The starting design was a nanobody set against the sulfur carrier protein ThiS, with CDR3 running along the target's last strand and CDR2 and the nearby framework covering an adjacent patch.

Target: MRISVTVNGTKREFEAPVNIGGALKVEGYEGMLVAVAVNGHFVPKAQHGVSRLKDGDEVEIVSPMQGG

Starting design: QVQLVESGGGLVQAGGSLRLSCAASGRTDGIDLLGWFRQAPGKERDIVAAIKLSSGRTYYADSVKGRFTISRDNAKNTVYLQMNSLKPEDTAVYYCNALRRGPPPPGGEVSWGQGTQVTVSS

Structure prediction before any mutation:
Amino acid sequence: MRISVTVNGTKREFEAPVNIGGALKVEGYEGMLVAVAVNGHFVPKAQHGVSRLKDGDEVEIVSPMQGG
Amino acid sequence: QVQLVESGGGLVQAGGSLRLSCAASGRTDGIDLLGWFRQAPGKERDIVAAIKLSSGRTYYADSVKGRFTISRDNAKNTVYLQMNSLKPEDTAVYYCNALRRGPPPPGGEVSWGQGTQVTVSS
């Protein structure tokens, strides 16, 4: 079953079931230091491997910037 | 380059409140969000809350939603974290940092400030 998820403002499709870790891998973020919010809620990195995405979810993938 | 300075931490009893400040100076162009992170002893640094600078939209970790509020004052170039109903589990060094959508920049080293200590006693 395929689901539609908005990632950083762009619609993406995934084969369900899919967790945040799987979505990060598909989107090219594997191994990268990113924070992930689903529907306005940040999901801790420890939960990425078990937190499933649902059809219609809104996902923000953001990274810390190099500070001064 | 942007410089971010955290302040407002302290010792507080459980159930109490604190307000943290993240003062930004220097160049802020290219920043999508400002975020608060925390690192408790022996744990990894985790994001707590963020605010999108263009719209004011807010994002929270589930562990703090309903208790913490992130806000901004664009006139002062400052972002705040209002922390209410504090629990001992909130004890950590709190950091602010800039965030952008997408992957980290190539060769990107992440720089952190000294942070501000929050200690919640029972």

In CDR3, binder A98, R100 and G102 paired backbone to backbone with target M65, S63 and I61. Binder I47, A50 and Y59 gathered around target F42. Numbering is sequential along each chain, not by an antibody scheme. All structures and binding effects here were computed, and none has been tested experimentally.

## Step 1: N97S and A98S

Binder N97 only grazed target P64 and M65, while A98 lay against M65 and paired with its backbone. The double replacement was predicted to bind better and became the working design. Both serines hydrogen-bonded to the backbone of target Q66, and binder E6 and C96 picked up target G68. Small polar side chains probably helped anchor the target's tail, though their separate contributions were unresolved.

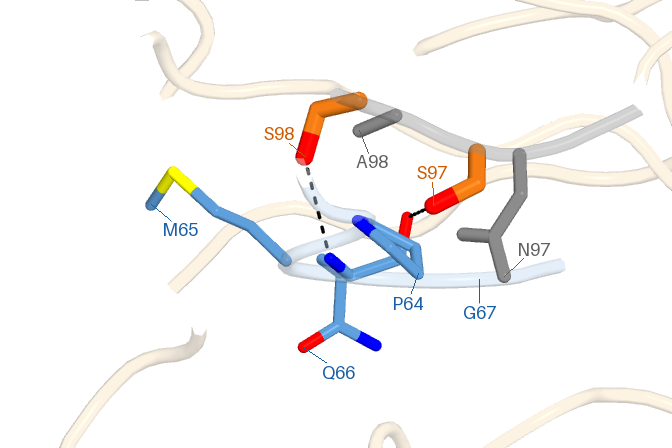
N97S and A98S beside target P64 to G67, with old side chains gray, new ones orange and target residues blue. These views use one predicted model apiece and draw its polar contacts as dashes; the text goes by what most predictions agree on, which may be fewer bonds.

## Step 2: I31V, L33F and Y59M

Binder I31 now had no steady contact, L33 touched target V62, and Y59 covered target G40, F42 and E60. Together the replacements were computed to be favorable and were carried forward. V31 reached target M65, F33 added target E60, and M59 added target A37. A closer nonpolar fit may explain the gain, but no single replacement could be credited.

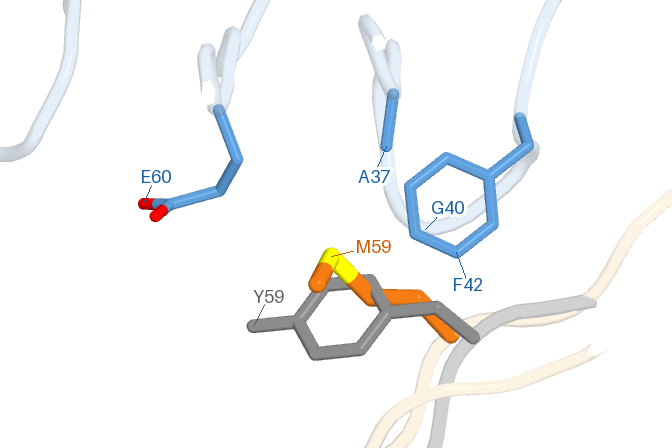
Y59M with target A37, G40, F42 and E60.

## Step 3: L53I, M59Y and S97N

Binder L53 made no lasting contact, M59 sat on the target's F42 patch, and S97 bonded to the backbone of target Q66. Predicted binding was about the same, so the working design stayed. I53 remained out of contact, Y59 lost target A37, and N97 bonded to the target backbone from M65 to G67. Gains and losses may have canceled.

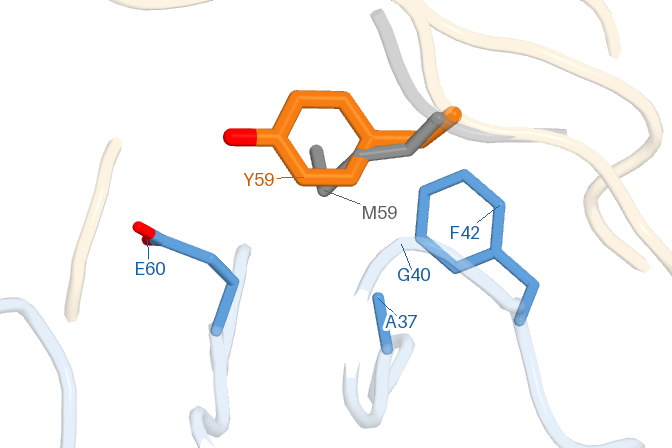
M59Y with target A37, G40, F42 and E60.

## Step 4: R101L

Binder R101 formed a salt bridge with target E60 and a hydrogen bond to the backbone of target N8. With leucine there, the design was predicted to bind better, and it became the working design. L101 rested against both residues without those polar bonds. Perhaps nonpolar cover was worth more than a charge that is costly to strip of water, especially with binder R57 already pairing with target E60.

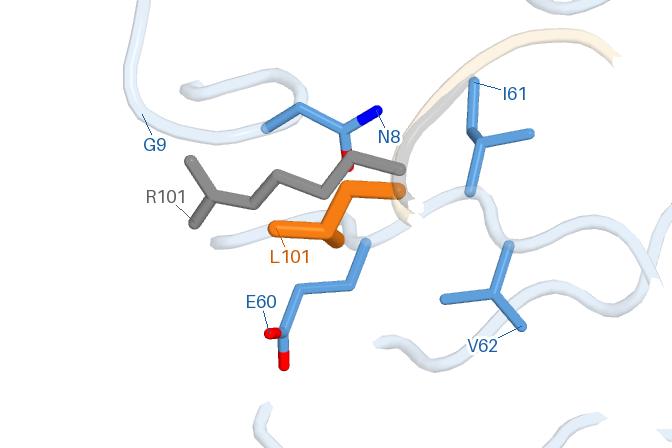
R101L near target N8, E60 and V62.

## Step 5: M59Y and S97N

Binder M59 touched target A37, G40, F42 and E60, and S97 held the backbone of target Q66. This pair was computed to be unfavorable and was dropped. Y59 gained a hydrogen bond to target E60 and N97 bonded further along the tail, but binder Q1, V2 and E6 lost their tail contacts. The added bonds evidently did not compensate.

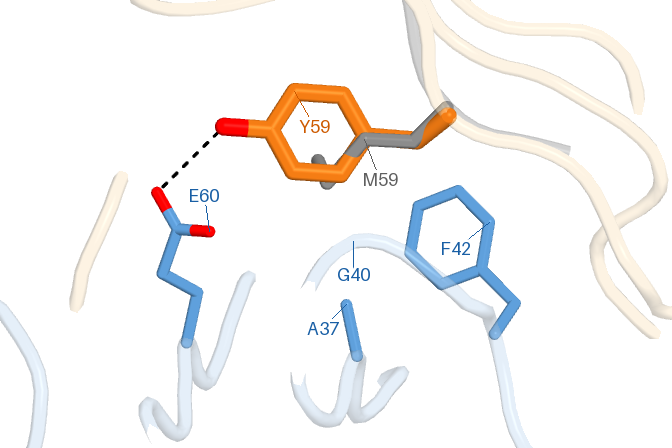
M59Y among target A37, G40, F42 and E60.

## Step 6: S111T

Binder S111 paired with target G67 through its backbone. Threonine left predicted binding essentially unchanged and was not adopted. The same bond persisted, as might be expected for a contact that does not use the side chain.

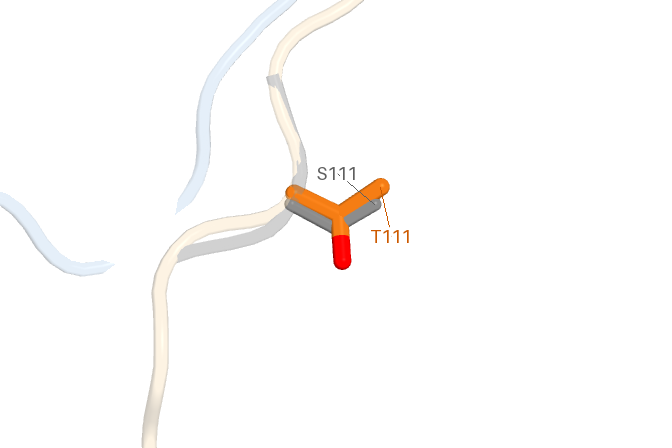
S111T, with no target residue close enough to be drawn.

## Step 7: S98A, L99F and R100K

Binder S98 hydrogen-bonded to target M65 and Q66, L99 lay along target V62 to P64, and R100 paired with target S63 while touching M65. The variant was predicted to bind far worse and was discarded. A98 kept its backbone pairing but lost the other bonds to target Q66, while F99 and K100 kept their predecessors' partners. The missing hydroxyl or the bulkier ring could each have contributed.

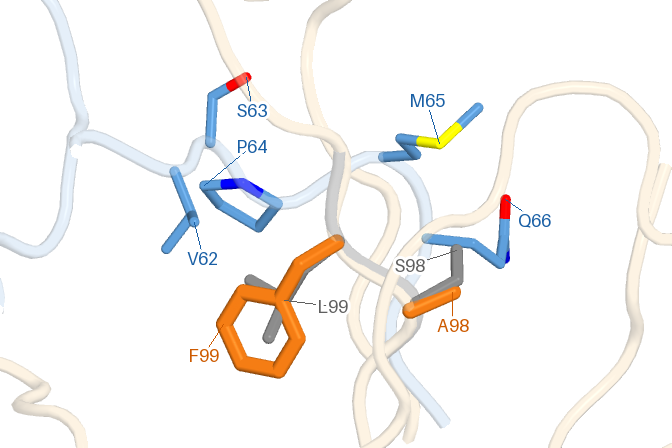
S98A and L99F along target V62 to Q66.

## Step 8: G102W and P105Y

Binder G102 made backbone bonds to target I61 and S63, and P105 just brushed target M65. The computed effect was unfavorable, leaving the working design in place. W102 met target Y29 but lost both bonds, although Y105 touched target M65 and bonded to S63. The large ring at 102 may have pushed the loop off the strand.

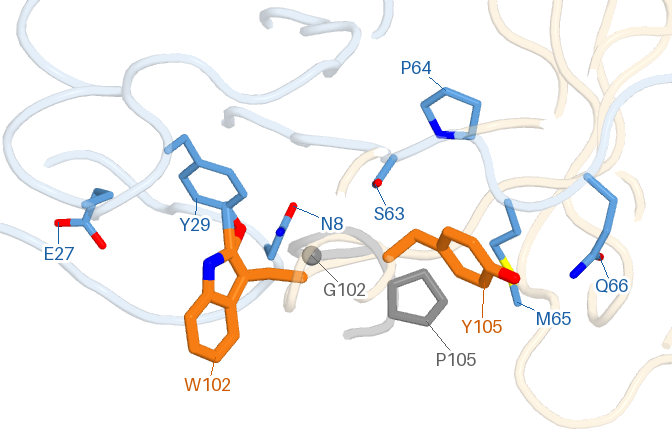
G102W and P105Y near target N8, Y29, S63 and M65.

## Step 9: V31A and G102I

Binder V31 leaned on target M65, and G102 tied the loop to target I61 and S63. These replacements were predicted to bind worse and were not kept. A31 hardly reached its partner, and I102 lost the backbone bonds. Glycine may allow a close approach or backbone shape that isoleucine resists, though the shorter residue at 31 could also have mattered.

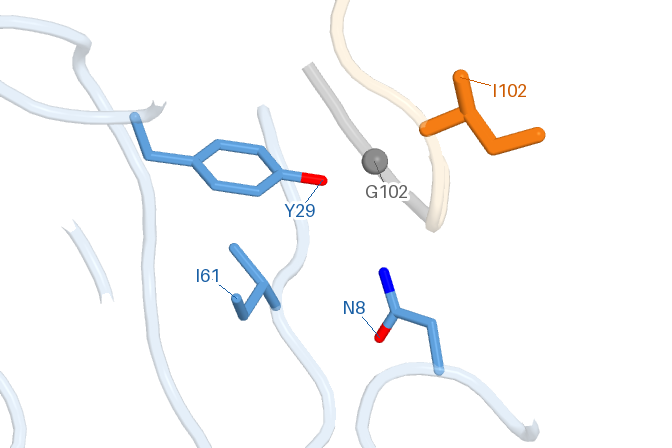
G102I near target N8, Y29 and I61.

## Step 10: F33L, R100E and G102F

Binder F33 touched target V62, R100 met target S63 and M65, and G102 bonded to target I61 and S63. The combination was computed to be strongly unfavorable and was rejected. L33 and E100 retained those partners. F102 kept the bond to target I61 and reached N8, Y29, M32 and V34, but lost S63. That lost bond or the charge reversal at 100 may have outweighed the broader contact.

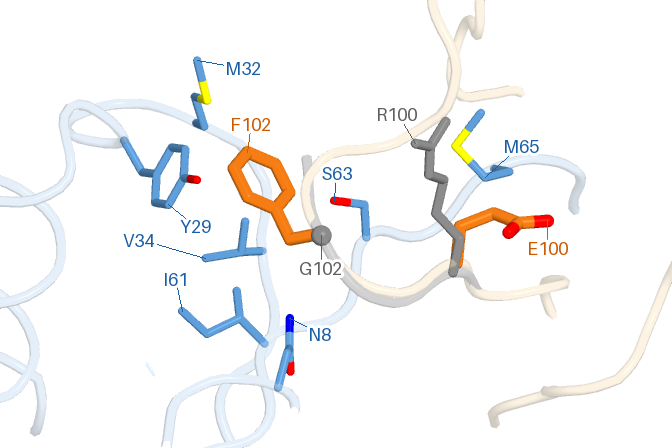
G102F and R100E with target Y29, M32, V34, I61, S63 and M65.

## Step 11: M59Y, S98A and R100K

Binder M59 covered the target's F42 patch, S98 gripped target M65 and Q66, and R100 met target S63 and M65. Binding was predicted to be worse, so the working design stood. Y59 again bonded to target E60, K100 preserved the old contacts, and A98 kept only backbone pairing. Both variants containing S98A had fared poorly, which suggested, without proving, that the hydroxyl was useful.

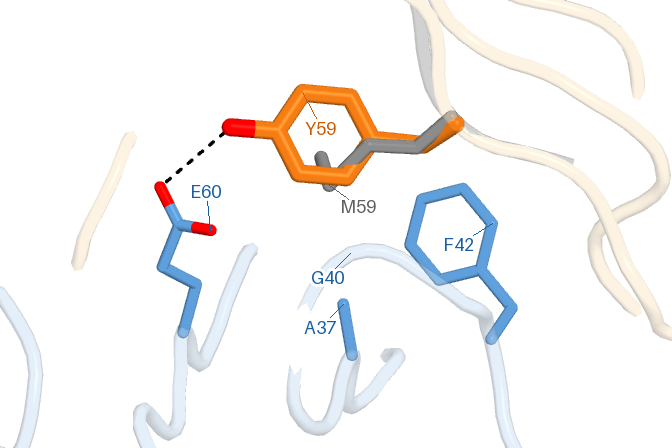
M59Y against target A37, G40, F42 and E60.

## Step 12: S97N

Binder S97 bonded to the backbone of target Q66. Asparagine alone was computed to be roughly neutral and was not retained. It bonded to target M65, Q66 and G67, while binder L99 and P103 lost contact with target S63. This pointed toward M59Y as the cost in step 5, although tyrosine had been tolerated in the different setting of step 3.

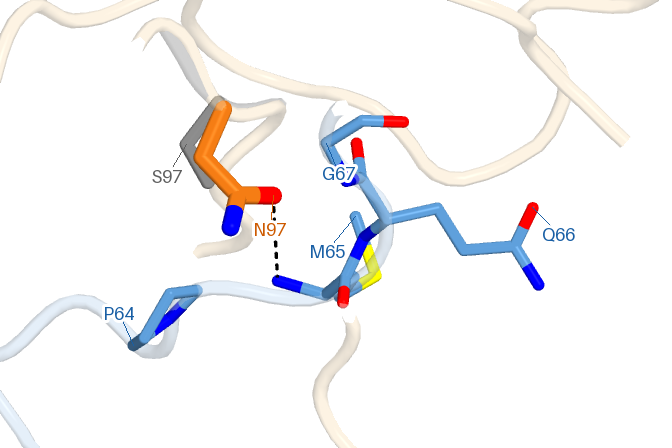
S97N beside target P64 to G67.

## Step 13: S97D and P103T

Binder S97 held target Q66, while P103 touched target Y29 and made a backbone bond to S63. The pair was predicted to bind much worse and was set aside. D97 bonded to the backbone of target Q66 and G67, and T103 touched target Y29 and M32 but lost S63. Burying an acid or giving up proline's rigidity could explain the drop.

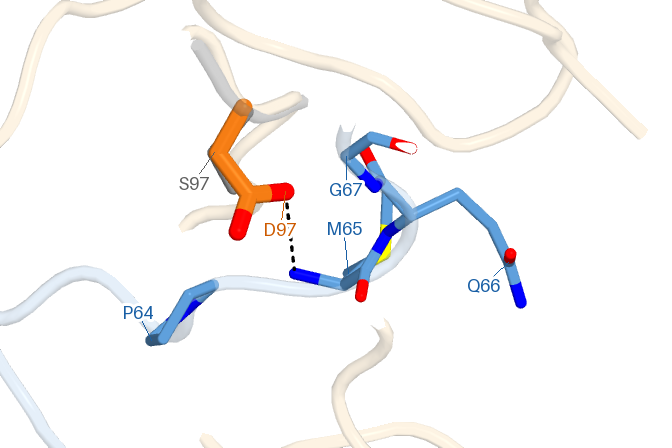
S97D beside target P64 to G67.

## Step 14: S97N and P104R

Binder S97 bonded to target Q66, and P104 rested on target M32 and S63. Little changed in predicted binding, and neither replacement was kept. N97 again spread along the tail, while R104 shifted to target M65. Since S97N alone was neutral, position 104 appeared fairly tolerant.

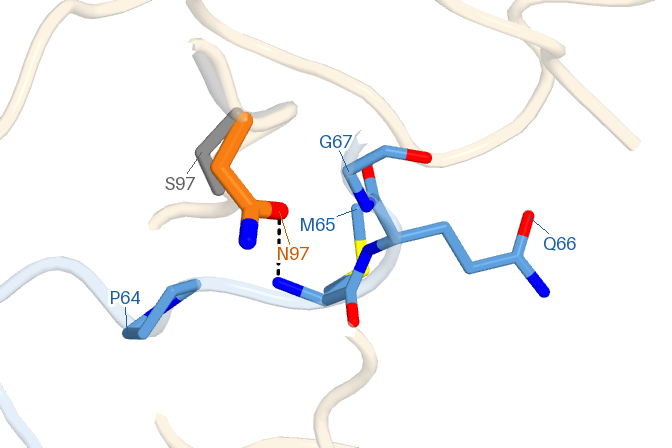
S97N next to target P64 to G67.

## Step 15: R57W and P103M

Binder R57 formed a salt bridge with target E60, and P103 met target Y29 and S63. The computed result was very unfavorable, and the working design was retained. W57 touched target E60 without a charge pair, and M103 reached target G28, Y29 and M32 but lost S63. Both P103 variants lost heavily, hinting that proline shaped the loop, though neither isolated it.

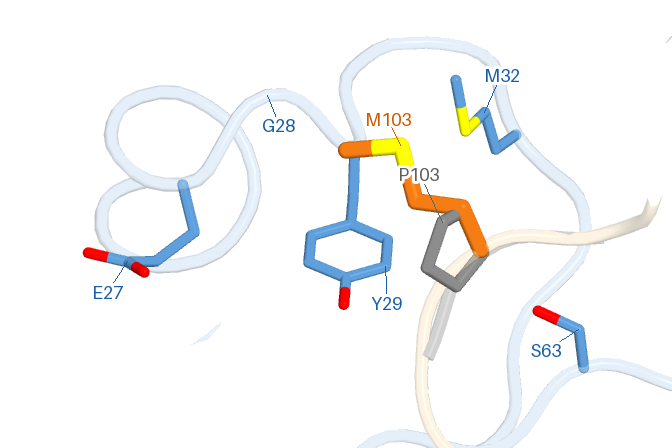
P103M near target G28, Y29, M32 and S63.

## Step 16: L99F

Binder L99 lay along target V62, S63 and P64. Phenylalanine alone was predicted to bind far worse and was discarded. It touched the same residues, so the contacts did not explain the loss. The rigid ring may simply have fitted poorly, and it could account for much of the drop in step 7.

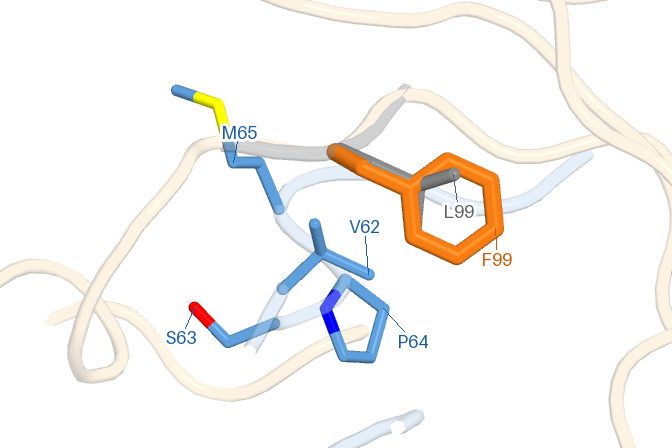
L99F along target V62 to M65.

## What this target wants

The best design was the one from step 4, carrying I31V, L33F, Y59M, N97S, A98S and R101L. It was predicted to bind far better than the start, with a confidently modeled interface.

Final design: QVQLVESGGGLVQAGGSLRLSCAASGRTDGVDFLGWFRQAPGKERDIVAAIKLSSGRTMYADSVKGRFTISRDNAKNTVYLQMNSLKPEDTAVYYCSSLRLGPPPPGGEVSWGQGTQVTVSS

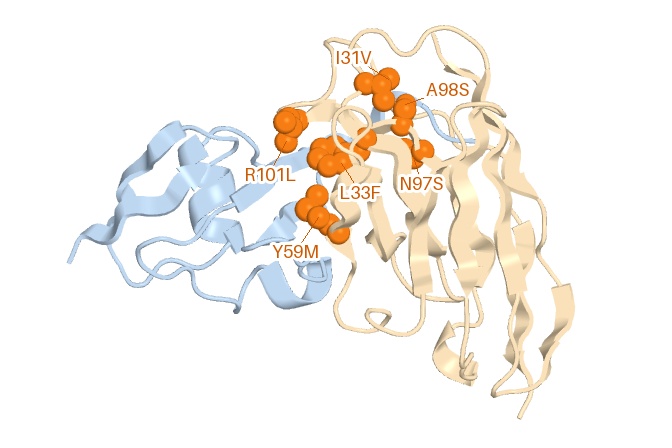
The final complex, target pale blue and binder pale orange, with side chains that differ from the start as orange spheres.

The predictions favored a binder that follows the target backbone from I61 to G68, pairing through binder positions 96, 98, 100, 102, 111 and 113. Near target Q66, they favored neutral polar residues: serine at binder 98, and serine or asparagine at 97. The clearest side-chain preferences were leucine over phenylalanine at binder 99 and leucine over arginine at 101.

Evidence from grouped replacements also favored G102 and P103 in the binder loop, V31 and F33 against target M65 and V62, and R57 opposite target E60. Binder M59 appeared to suit the target's F42 patch, alongside the unvaried I47 and A50. Binder positions 104 and 111 tolerated the alternatives tried.

The predictions argued against phenylalanine at binder 99 and, less directly, against bulk at 102, loss of the proline at 103, and acids at 97 or 100. Extra contacts alone were a poor guide to predicted binding.